# Side-chain replacements in a minibinder against a DUF2383 domain-containing protein

Target, a DUF2383 domain-containing protein from Thermodesulfobacteriota: MPEPRRPKSYATGTAPAESAARAERPISTAQMDTSEIIDKLSDLAQLDVDAFHAYGQAIDSVEEMDLRSHLERYQSDHERHYVELSRIIREHGGNPPEFSRDFKGYLIAGFTSLRSAMGTKGALKAMKTNEEMTNRKYSQASGDMRFPVALRSILERFYGDEKTHLSWIEQTLNRIS

Starting binder: MSEKGRLLFVKHYKKDGEATDKFINEVYELEKKNADEPEELKAIKDFKKQFEDLKEDFKKNYKEGESSEEYLKRYLKKQ

The predicted pose of the binder on its target:
């Protein structure tokens, strides 16, 4: 005997079709949803990974101990930014990027390698270019009013670190020129 | 440029060529701005040219439906 089948119920119920028309309307001030937060923080995390590797290349080319110490500290800041962003991404249910370069990182690494082969000045010029890029991205992110206030505060603090890196590189290039 | 870097360029360009061009030009302009020796400028220009040559070949010779890996193998054979 075949298994009993419930005939397809042609619902004559009173459930109104208007429940299917419920529209999700974005707030006019454009609050950032979780998916967008994850995407934007992942882009910043990747930026910090790429900067970390660029610093590694520059450090390998710089023998002056005082300069190396500063570069190593700034490299460590980028790693710390990645770790903190990764924690936040996970708290939002996302998966942070791996600690590996993407296309943009390989482009940056190529220019950094060329510049670092030209001595300490070359290495610092490479890191100037790198930190100009990080400054642009963190300026944009920390100024984006769509981020939750607490998150924007964190991004402002990271932007402060990026500004410090660039300022020191610029001052050092002026001093040794 | 490494073979991995070329592959990632092709993948990125295939996905959004305009954005890829904008990013490469942004980095190039910053590198130019921060260069003050003829040797630096030549090296920076030569490195950018590697991307421009790959981009122009991709635009002309990429076959619809082919993977980025398949395209790059053909490109590298010609070099």
């Amino acid at each position: 005997m075949p298994e009993p089948r419930r005939p397809k119920s042609y619902a004559t119920g009173t459930a109104p079709a208007e429940s299917a028309a419920r529209a999700e309307r974005p707030i006019s001030t454009a609050q950032m949803d979780t998916s967008e937060i994850i995407d934007k923080l992942s882009d910043l995390a990747q930026l910090d990974v790429d900067a970390f590797h660029a610093y590694g290349q520059a450090i390998d080319s710089v023998e002056e101990m005082d300069l190396r110490s500063h570069l190593e500290r700034y490299q460590s800041d980028h790693e710390r930014h990645y770790v903190e962003l990764s924690r936040i991404i996970r708290e939002h249910g996302g998966n942070p990027p791996e600690f590996s370069r993407d296309f943009k990182g390989y482009l940056i690494a190529g220019f950094t390698s060329l510049r670092s082969a030209m001595g300490t000045k070359g290495a610092l010029k490479a890191m100037k270019t790198n930190e100009e890029m990080t400054n642009r991205k963190y300026s944009q992110a920390s100024g984006d009013m769509r981020f939750p206030v607490a998150l924007r505060s964190i991004l402002e603090r990271f932007y402060g670190d990026e500004k410090t890196h660039l300022s020191w590189i610029e001052q050092t290039l002026n001093r040794i020129s | 440029m490494s073979e991995k870097g070329r592959l990632l360029f092709v993948k990125h360009y295939k996905k959004d060529g305009e954005a890829t061009d904008k990013f490469i030009n942004e980095v190039y302009e910053l590198e130019k701005k921060n260069a003050d020796e003829p040797e630096e400028l030549k090296a920076i220009k030569d490195f950018k040219k590697q991307f421009e040559d790959l981009k122009e070949d991709f635009k002309k010779n990429y076959k619809e439906g082919e993977s980025s890996e398949e395209y790059l193998k053909r490109y590298l054979k010609k070099q």

The site is a helical surface running from target Phe103 to Arg136. Binder helix 1 lies against Phe103 and Tyr106, helix 2 crosses Leu107 and Phe111 toward a polar patch that includes Arg115, Lys125 and Glu132, and helix 3 meets Phe111, Leu114 and Met118. The binder has 79 residues, so any number above that belongs to the target; lower numbers are the binder's unless stated otherwise.

All structures and binding effects described here are model predictions, not experimental findings. Each variant is built on the running best, initially the starting binder, and compared with it.

## 1. Positions 30 and 35

With tyrosine in place of Leu30 and glycine in place of Ala35, predicted affinity decreases sharply. In the starting binder, Leu30 on helix 2 rests against Thr129, Glu132 and Arg136, while Ala35 in the following loop only grazes Arg115. The variant cannot be placed reliably, so crowding by the ring and loosening of the loop remain guesses. Neither replacement is kept.

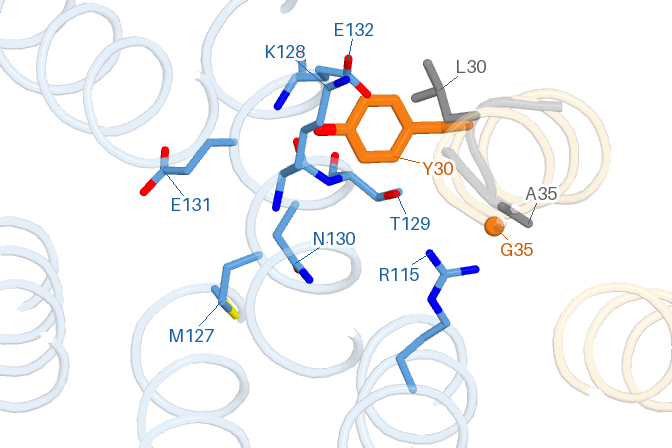
Tyrosine at 30 and glycine at 35, laid onto the earlier pose near target Arg115, Thr129 and Glu132, with old side chains gray, new ones orange and target residues blue. In every panel, a dashed line is a polar contact in that particular model; the description keeps to bonds found in a majority of the models.

## 2. Positions 5 and 24

Leucine in place of Gly5, together with valine in place of Ile24, is predicted to improve binding. Glycine on helix 1 hardly reaches Phe103, whereas leucine packs against Phe103, Tyr106 and Leu107. On helix 2, the smaller valine keeps Phe103 but lets go of Leu107. Filling a hydrophobic gap at position 5 is a plausible explanation, although neither change is tested alone. This variant becomes the running best.

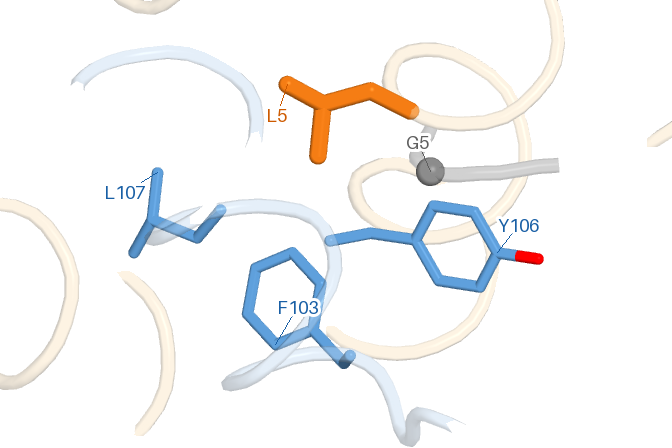
Leucine in place of Gly5, beside target Phe103, Tyr106 and Leu107.

## 3. Positions 40 and 47

Tyrosine in place of Glu40 and methionine in place of Phe47 are strongly disfavored by the calculation. Both sit on helix 3, where Glu40 forms salt bridges with Arg115 and Lys125, and Phe47 covers Gly110, Phe111 and Leu114. No dependable binding geometry emerges, perhaps because a charge pairing and a broad aromatic contact are given up together. The running best stands.

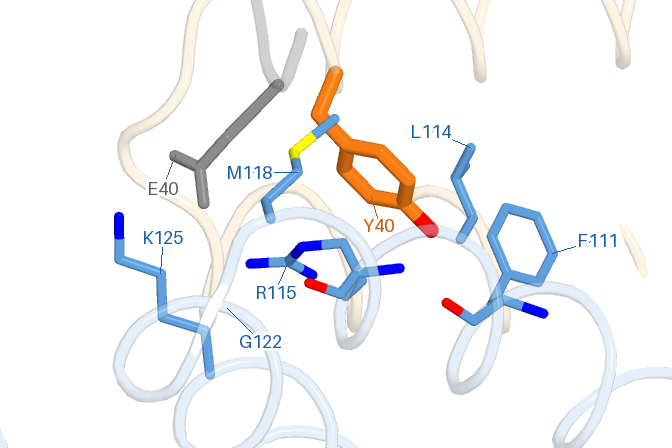
Tyrosine in place of Glu40, laid onto the earlier pose near target Arg115, Met118 and Lys125.

## 4. Positions 4 and 23

Predicted affinity increases with isoleucine in place of Lys4 and glutamine in place of Phe23. Isoleucine retains the helix 1 contact with Tyr106 and offers that ring a wholly nonpolar partner. On helix 2, Phe23 touches Phe103, Lys104 and Leu107, but glutamine keeps only Phe103; Leu5 also loses Phe103. The thinner packing does not readily explain the gain. Both replacements are carried forward.

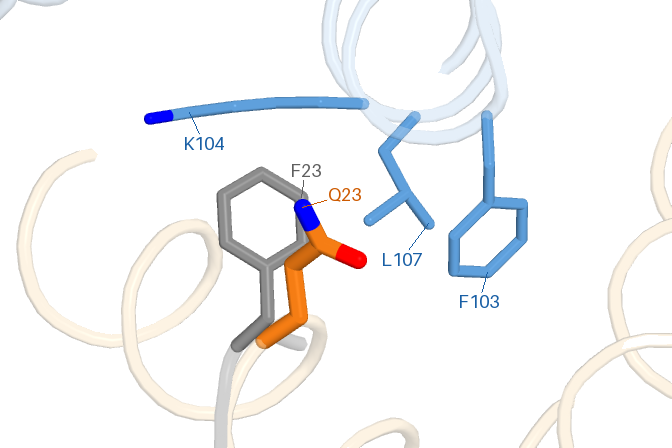
Glutamine in place of Phe23, with target Phe103, Lys104 and Leu107.

## 5. Positions 8 and 40

The next variant has tryptophan in place of Leu8 and proline in place of Glu40, and it is predicted to impair binding severely. Tryptophan on helix 1 adds Phe103 to the Tyr106 contact that leucine makes. Proline still touches Met118 but cannot pair with Arg115 or Lys125, and it may disturb helix 3. Those losses probably outweigh any added packing, and the pair is discarded.

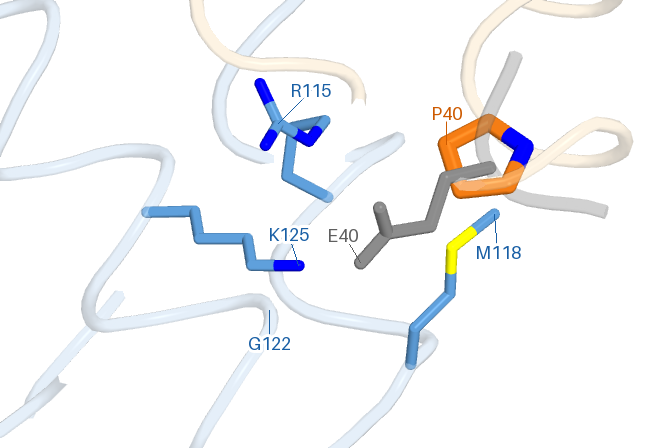
Proline in place of Glu40, near target Arg115, Met118 and Lys125.

## 6. Positions 27 and 47

Tyrosine in place of Val27 and arginine in place of Phe47 bring a large decrease in predicted affinity. Val27 on helix 2 nestles among Leu107, Phe111 and Met133; tyrosine reaches only Met133. Arginine trades the packing of Phe47 for a hydrogen bond to the Phe111 backbone. The binder shifts, pulling His12 and Thr20 off Phe103, which suggests that this hydrophobic center tolerates added bulk or charge poorly. The running best is unchanged.

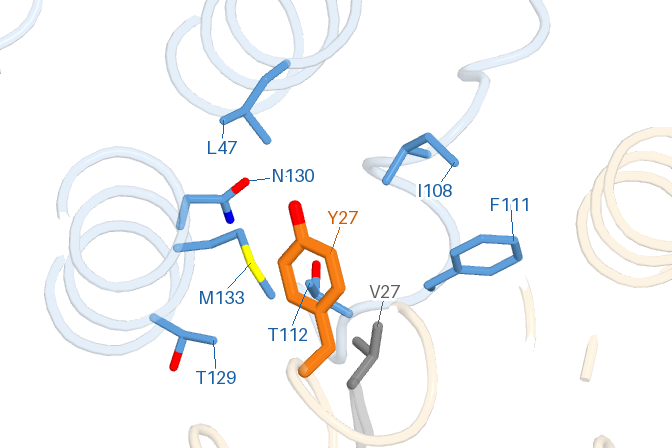
Tyrosine in place of Val27, with target Phe111, Thr129 and Met133 among the surrounding residues.

## 7. Positions 34 and 35

The calculation strongly disfavors tyrosine in place of Asn34 combined with glutamine in place of Ala35. At the end of helix 2, Asn34 hydrogen-bonds to Lys128, Thr129 and Glu132 and makes a backbone hydrogen bond with Arg115. A large ring seems unlikely to reproduce that compact network, but the variant's placement is too uncertain to show this or to reveal what glutamine does. Both are dropped.

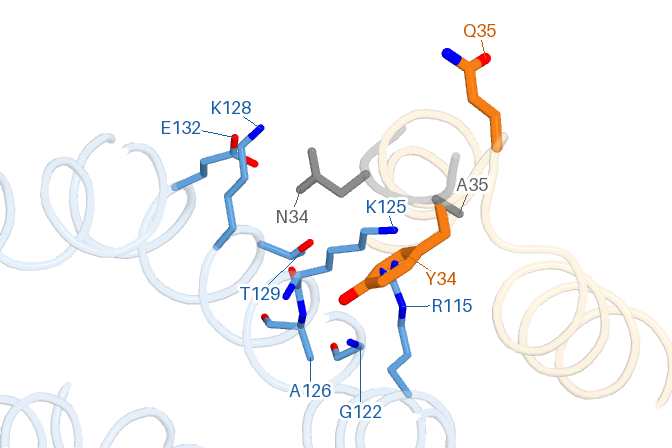
Tyrosine at 34 and glutamine at 35, laid onto the earlier pose near target Arg115, Lys128, Thr129 and Glu132.

## 8. Positions 5 and 23

With tryptophan in place of Leu5 and tyrosine in place of Gln23, predicted affinity decreases steeply. Leucine packs against Tyr106, yet the larger tryptophan merely brushes that residue and Phe103, as though it cannot settle there. Tyrosine exchanges glutamine's Phe103 contact for Lys104, Leu107 and Met133, and Ile44 loses Arg115. The wider reach at 23 does not rescue the pair, so Leu5 and Gln23 stay.

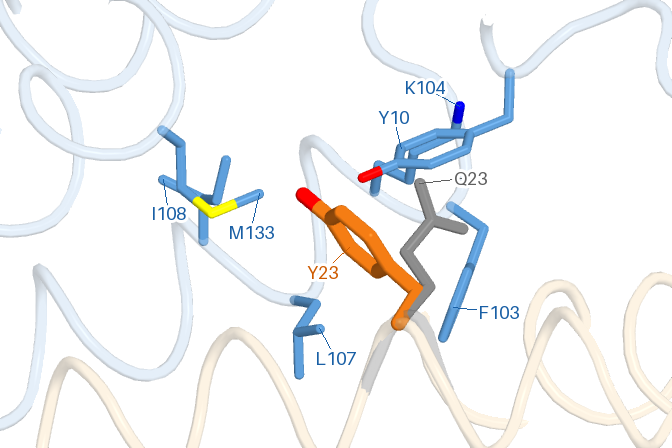
Tyrosine in place of Gln23 near target Lys104, Leu107 and Met133, with the old binder laid onto the new pose.

## 9. Positions 9 and 36

Glutamine in place of Phe9 and histidine in place of Asp36 are predicted to impair binding greatly. Phe9 on helix 1 packs against Phe103, and Asp36 in the loop forms a salt bridge with Lys125. Neither new side chain holds a stable contact with the target. Either the missing ring or the missing negative charge could be responsible, and the variant is set aside.

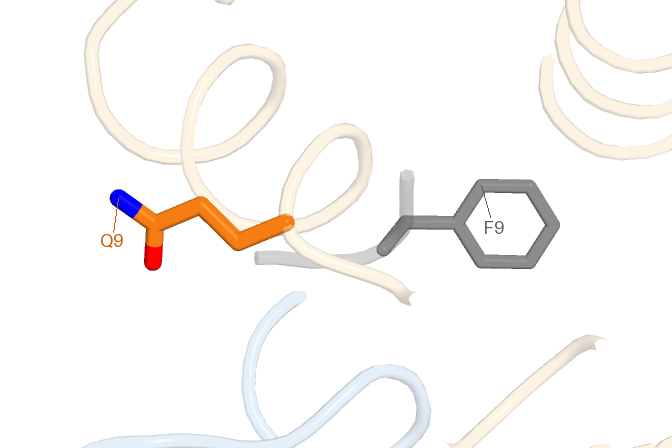
Glutamine in place of Phe9, with the old binder laid onto the new pose and no target residue close enough to draw.

## 10. Positions 27 and 33

A large decrease in predicted affinity accompanies threonine in place of Val27 and isoleucine in place of Lys33. Threonine resembles valine in shape and keeps Leu107 and Phe111, but loses Met133 and brings a hydroxyl into nonpolar surroundings. Isoleucine, further along helix 2, gives up the Lys33 salt bridge to Glu132 with no lasting contact in return. Both changes look chemically mismatched, and neither is retained.

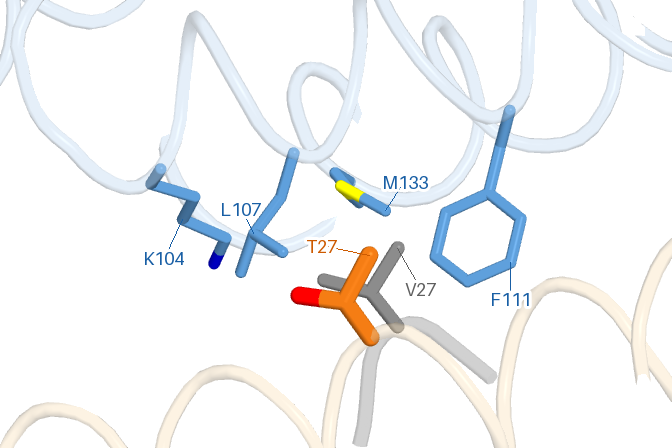
Threonine in place of Val27, beside target Leu107, Phe111 and Met133.

## 11. Positions 8 and 51

Lysine in place of Leu8, paired with histidine in place of Phe51, is disfavored by the calculation. Lysine still lies against Tyr106, but it introduces a charge beside an aromatic patch. On helix 3, histidine fails to maintain the Phe51 contact with Leu107. Reduced hydrophobicity at either position could account for the result. The running best remains.

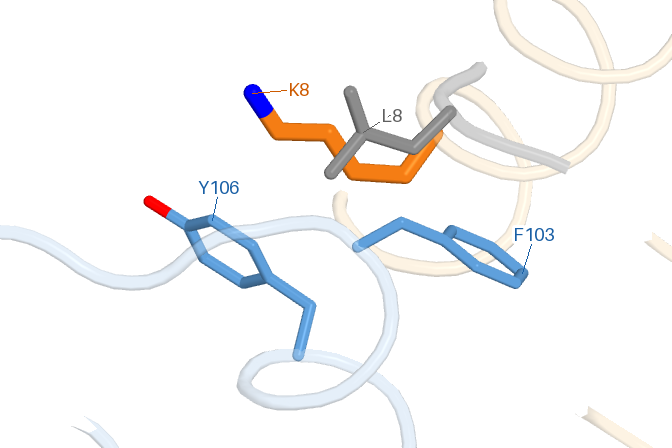
Lysine in place of Leu8, near target Phe103 and Tyr106.

## 12. Positions 9 and 12

Predicted affinity is essentially unchanged with tyrosine in place of Phe9 and serine in place of His12. Both helix 1 positions pack against Phe103 before and after. Unless opposing effects cancel, this edge of the interface accepts a hydroxyl on the ring at 9 and a smaller side chain at 12. The variant is not carried forward.

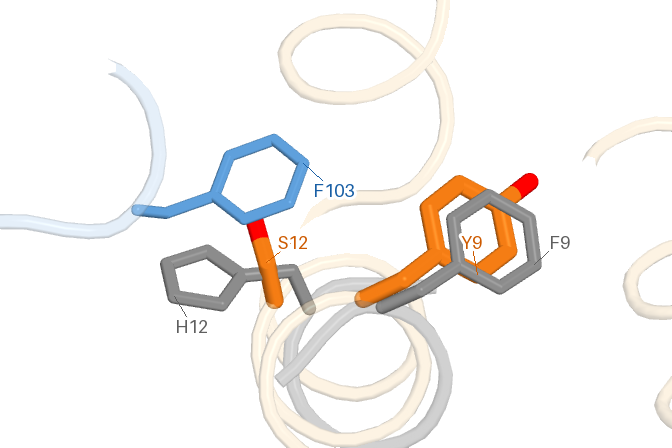
Tyrosine at 9 and serine at 12, beside target Phe103.

## 13. Positions 9 and 24

Methionine in place of Phe9 and glutamate in place of Val24 are heavily disfavored by the calculation. Methionine, like glutamine earlier, does not hold on to Phe103, whereas both aromatic residues do. Glutamate keeps valine's current partners, Phe103 and Leu107, and adds Lys104, though without a salt bridge. An uncompensated charge against hydrophobic residues may compound the loss of the ring. Phe9 and Val24 stay.

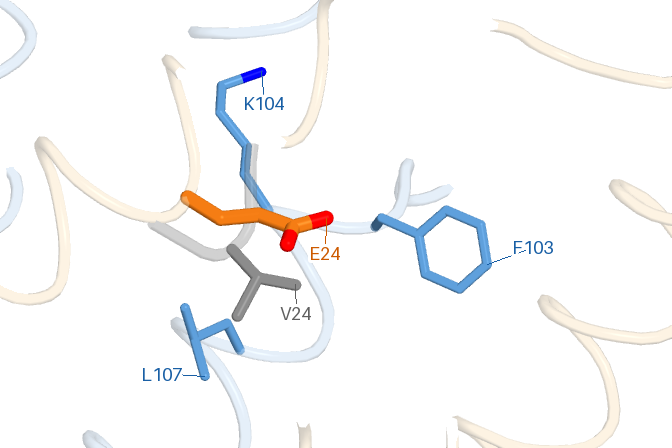
Glutamate in place of Val24 near target Phe103, Lys104 and Leu107, with the old binder laid onto the new pose.

## 14. Positions 4 and 43

With phenylalanine in place of Ile4 and arginine in place of Ala43, predicted affinity decreases. Position 4 leaves Tyr106 for Ala109, Gly110 and Ser113, while position 43 on helix 3 leaves Leu114 for Met118. Leu7 and Lys11 pick up Tyr106, but Leu5 loses it, and the Asn34 hydrogen bond to Lys128 disappears. The larger side chains seem to rearrange the interface without improving its fit, and neither is kept.

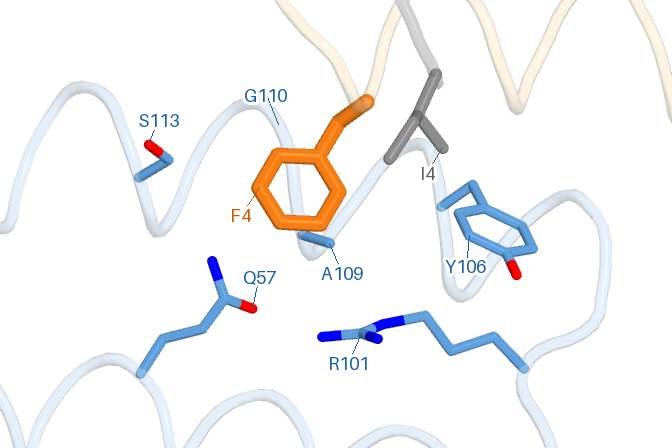
Phenylalanine in place of Ile4 near target Tyr106, Ala109, Gly110 and Ser113, with the old binder laid onto the new pose.

## 15. Positions 26 and 51

Tyrosine in place of Glu26 and leucine in place of Phe51 are predicted to improve binding. Glu26 on helix 2, paired with Arg136 at the start, has no steady partner in the running best, and tyrosine only skims Met133 and Arg136. Leucine touches Leu107 more lightly than phenylalanine does. Elsewhere, Leu5 regains Phe103 and Gln23 moves from Phe103 to Lys104. The direct contacts explain little, so the benefit may be indirect. This is the new running best.

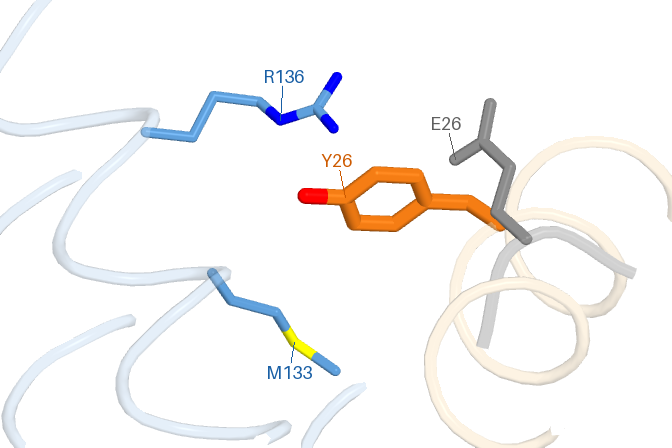
Tyrosine in place of Glu26, near target Met133 and Arg136.

## 16. Positions 23 and 26

The calculation disfavors tyrosine in place of Gln23 together with glutamate in place of Tyr26. Glutamate restores the salt bridge to Arg136, but tyrosine at 23 loses Lys104 and scarcely meets Leu107. Along helix 2, Val24 loses Phe103, Tyr28 loses Phe111, and Glu31 loses its backbone hydrogen bond with Arg115. The recovered bridge apparently cannot offset the poorer seating of this helix. Gln23 and Tyr26 remain.

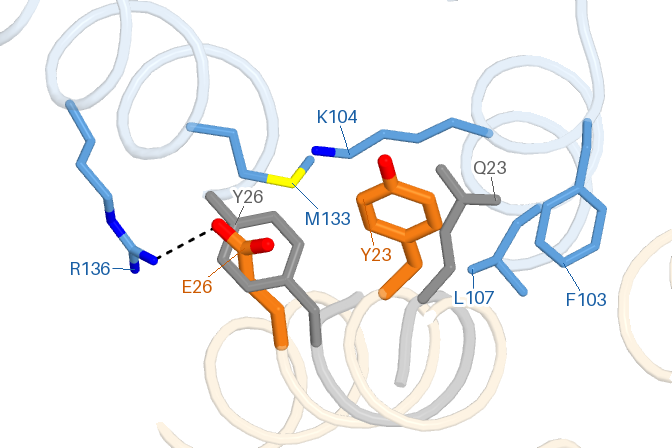
Tyrosine at 23 and glutamate at 26, with target Lys104, Leu107, Met133 and Arg136.

## 17. Positions 5 and 9

Phenylalanine in place of Leu5 and tyrosine in place of Phe9 are predicted to impair binding substantially. Both keep their partners: Phe103, Tyr106 and Leu107 for position 5, and Phe103 for position 9. However, Ile4 loses Tyr106 and Leu8 loses Phe103. Since tyrosine at 9 appears tolerated in variant 12, the likelier cause is a ring at 5 displacing its neighbors. The running best holds.

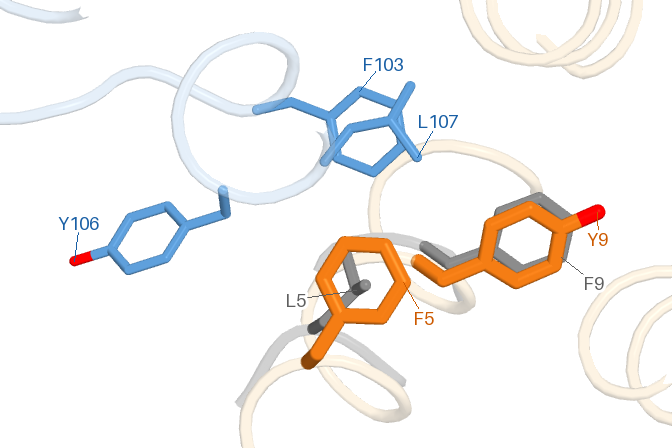
Phenylalanine at 5 and tyrosine at 9, with target Phe103, Tyr106 and Leu107.

## 18. Positions 8 and 40

Predicted affinity decreases with arginine in place of Leu8 and aspartate in place of Glu40. Arginine keeps Tyr106 but loses Phe103, as does nearby Leu5. Aspartate preserves the salt bridges to Arg115 and Lys125 but, being shorter, no longer packs against Met118 and Lys125. Charge at 8, reduced reach at 40, or both may be to blame. Neither replacement is adopted.

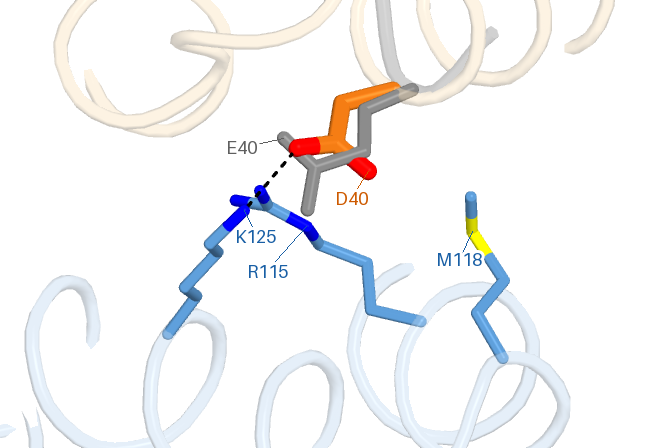
Aspartate in place of Glu40, with target Arg115, Met118 and Lys125.

## The final design

The best design overall is variant 15, which carries Ile4, Leu5, Gln23, Val24, Tyr26 and Leu51. Its predicted binding is far better than that of the starting binder, and its interface is modelled with confidence.

Final sequence: MSEILRLLFVKHYKKDGEATDKQVNYVYELEKKNADEPEELKAIKDFKKQLEDLKEDFKKNYKEGESSEEYLKRYLKKQ

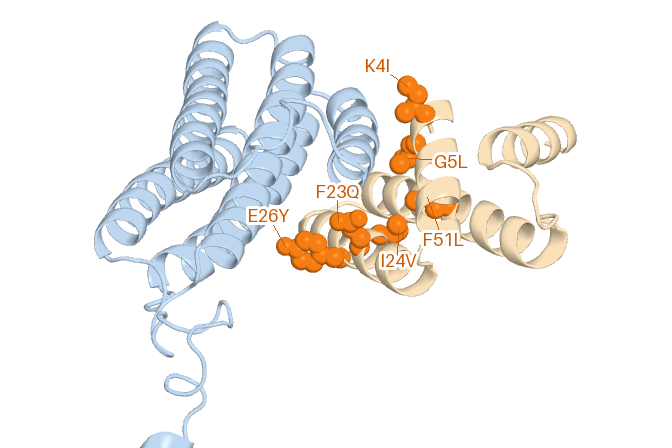
The final complex, with the target pale blue, the binder pale orange and side chains that differ from the start as orange spheres.

## What this target wants from a binder

Because replacements come in pairs, preferences at single positions are inferences. Around target Phe103, Tyr106 and Leu107, the predictions favor medium-sized aliphatic residues at binder positions 4, 5, 8 and 24, with an aromatic ring at 9. Around Phe111, they favor keeping Val27 and Phe47, supported by Tyr28 and Ile44, with a small Ala43 against Leu114. Gln23, Tyr26 and Leu51 belong to the favored combination despite their sparse contacts.

At the polar end, the predictions favor complementary charges and hydrogen bonds: Glu31 with Arg115, Asp36 with Lys125, Glu40 with both, Lys33 with Glu132, and Asn34 with Thr129 and Glu132.

They disfavor variants that put rings at 4, 5, 8, 23, 27, 30 or 34, introduce charge at 8, 24, 43 or 47, or remove the salt bridges at 33, 36 or 40. Throughout, a side chain that suits its surroundings and leaves its neighbors seated appears to matter more than one that simply reaches more of the target.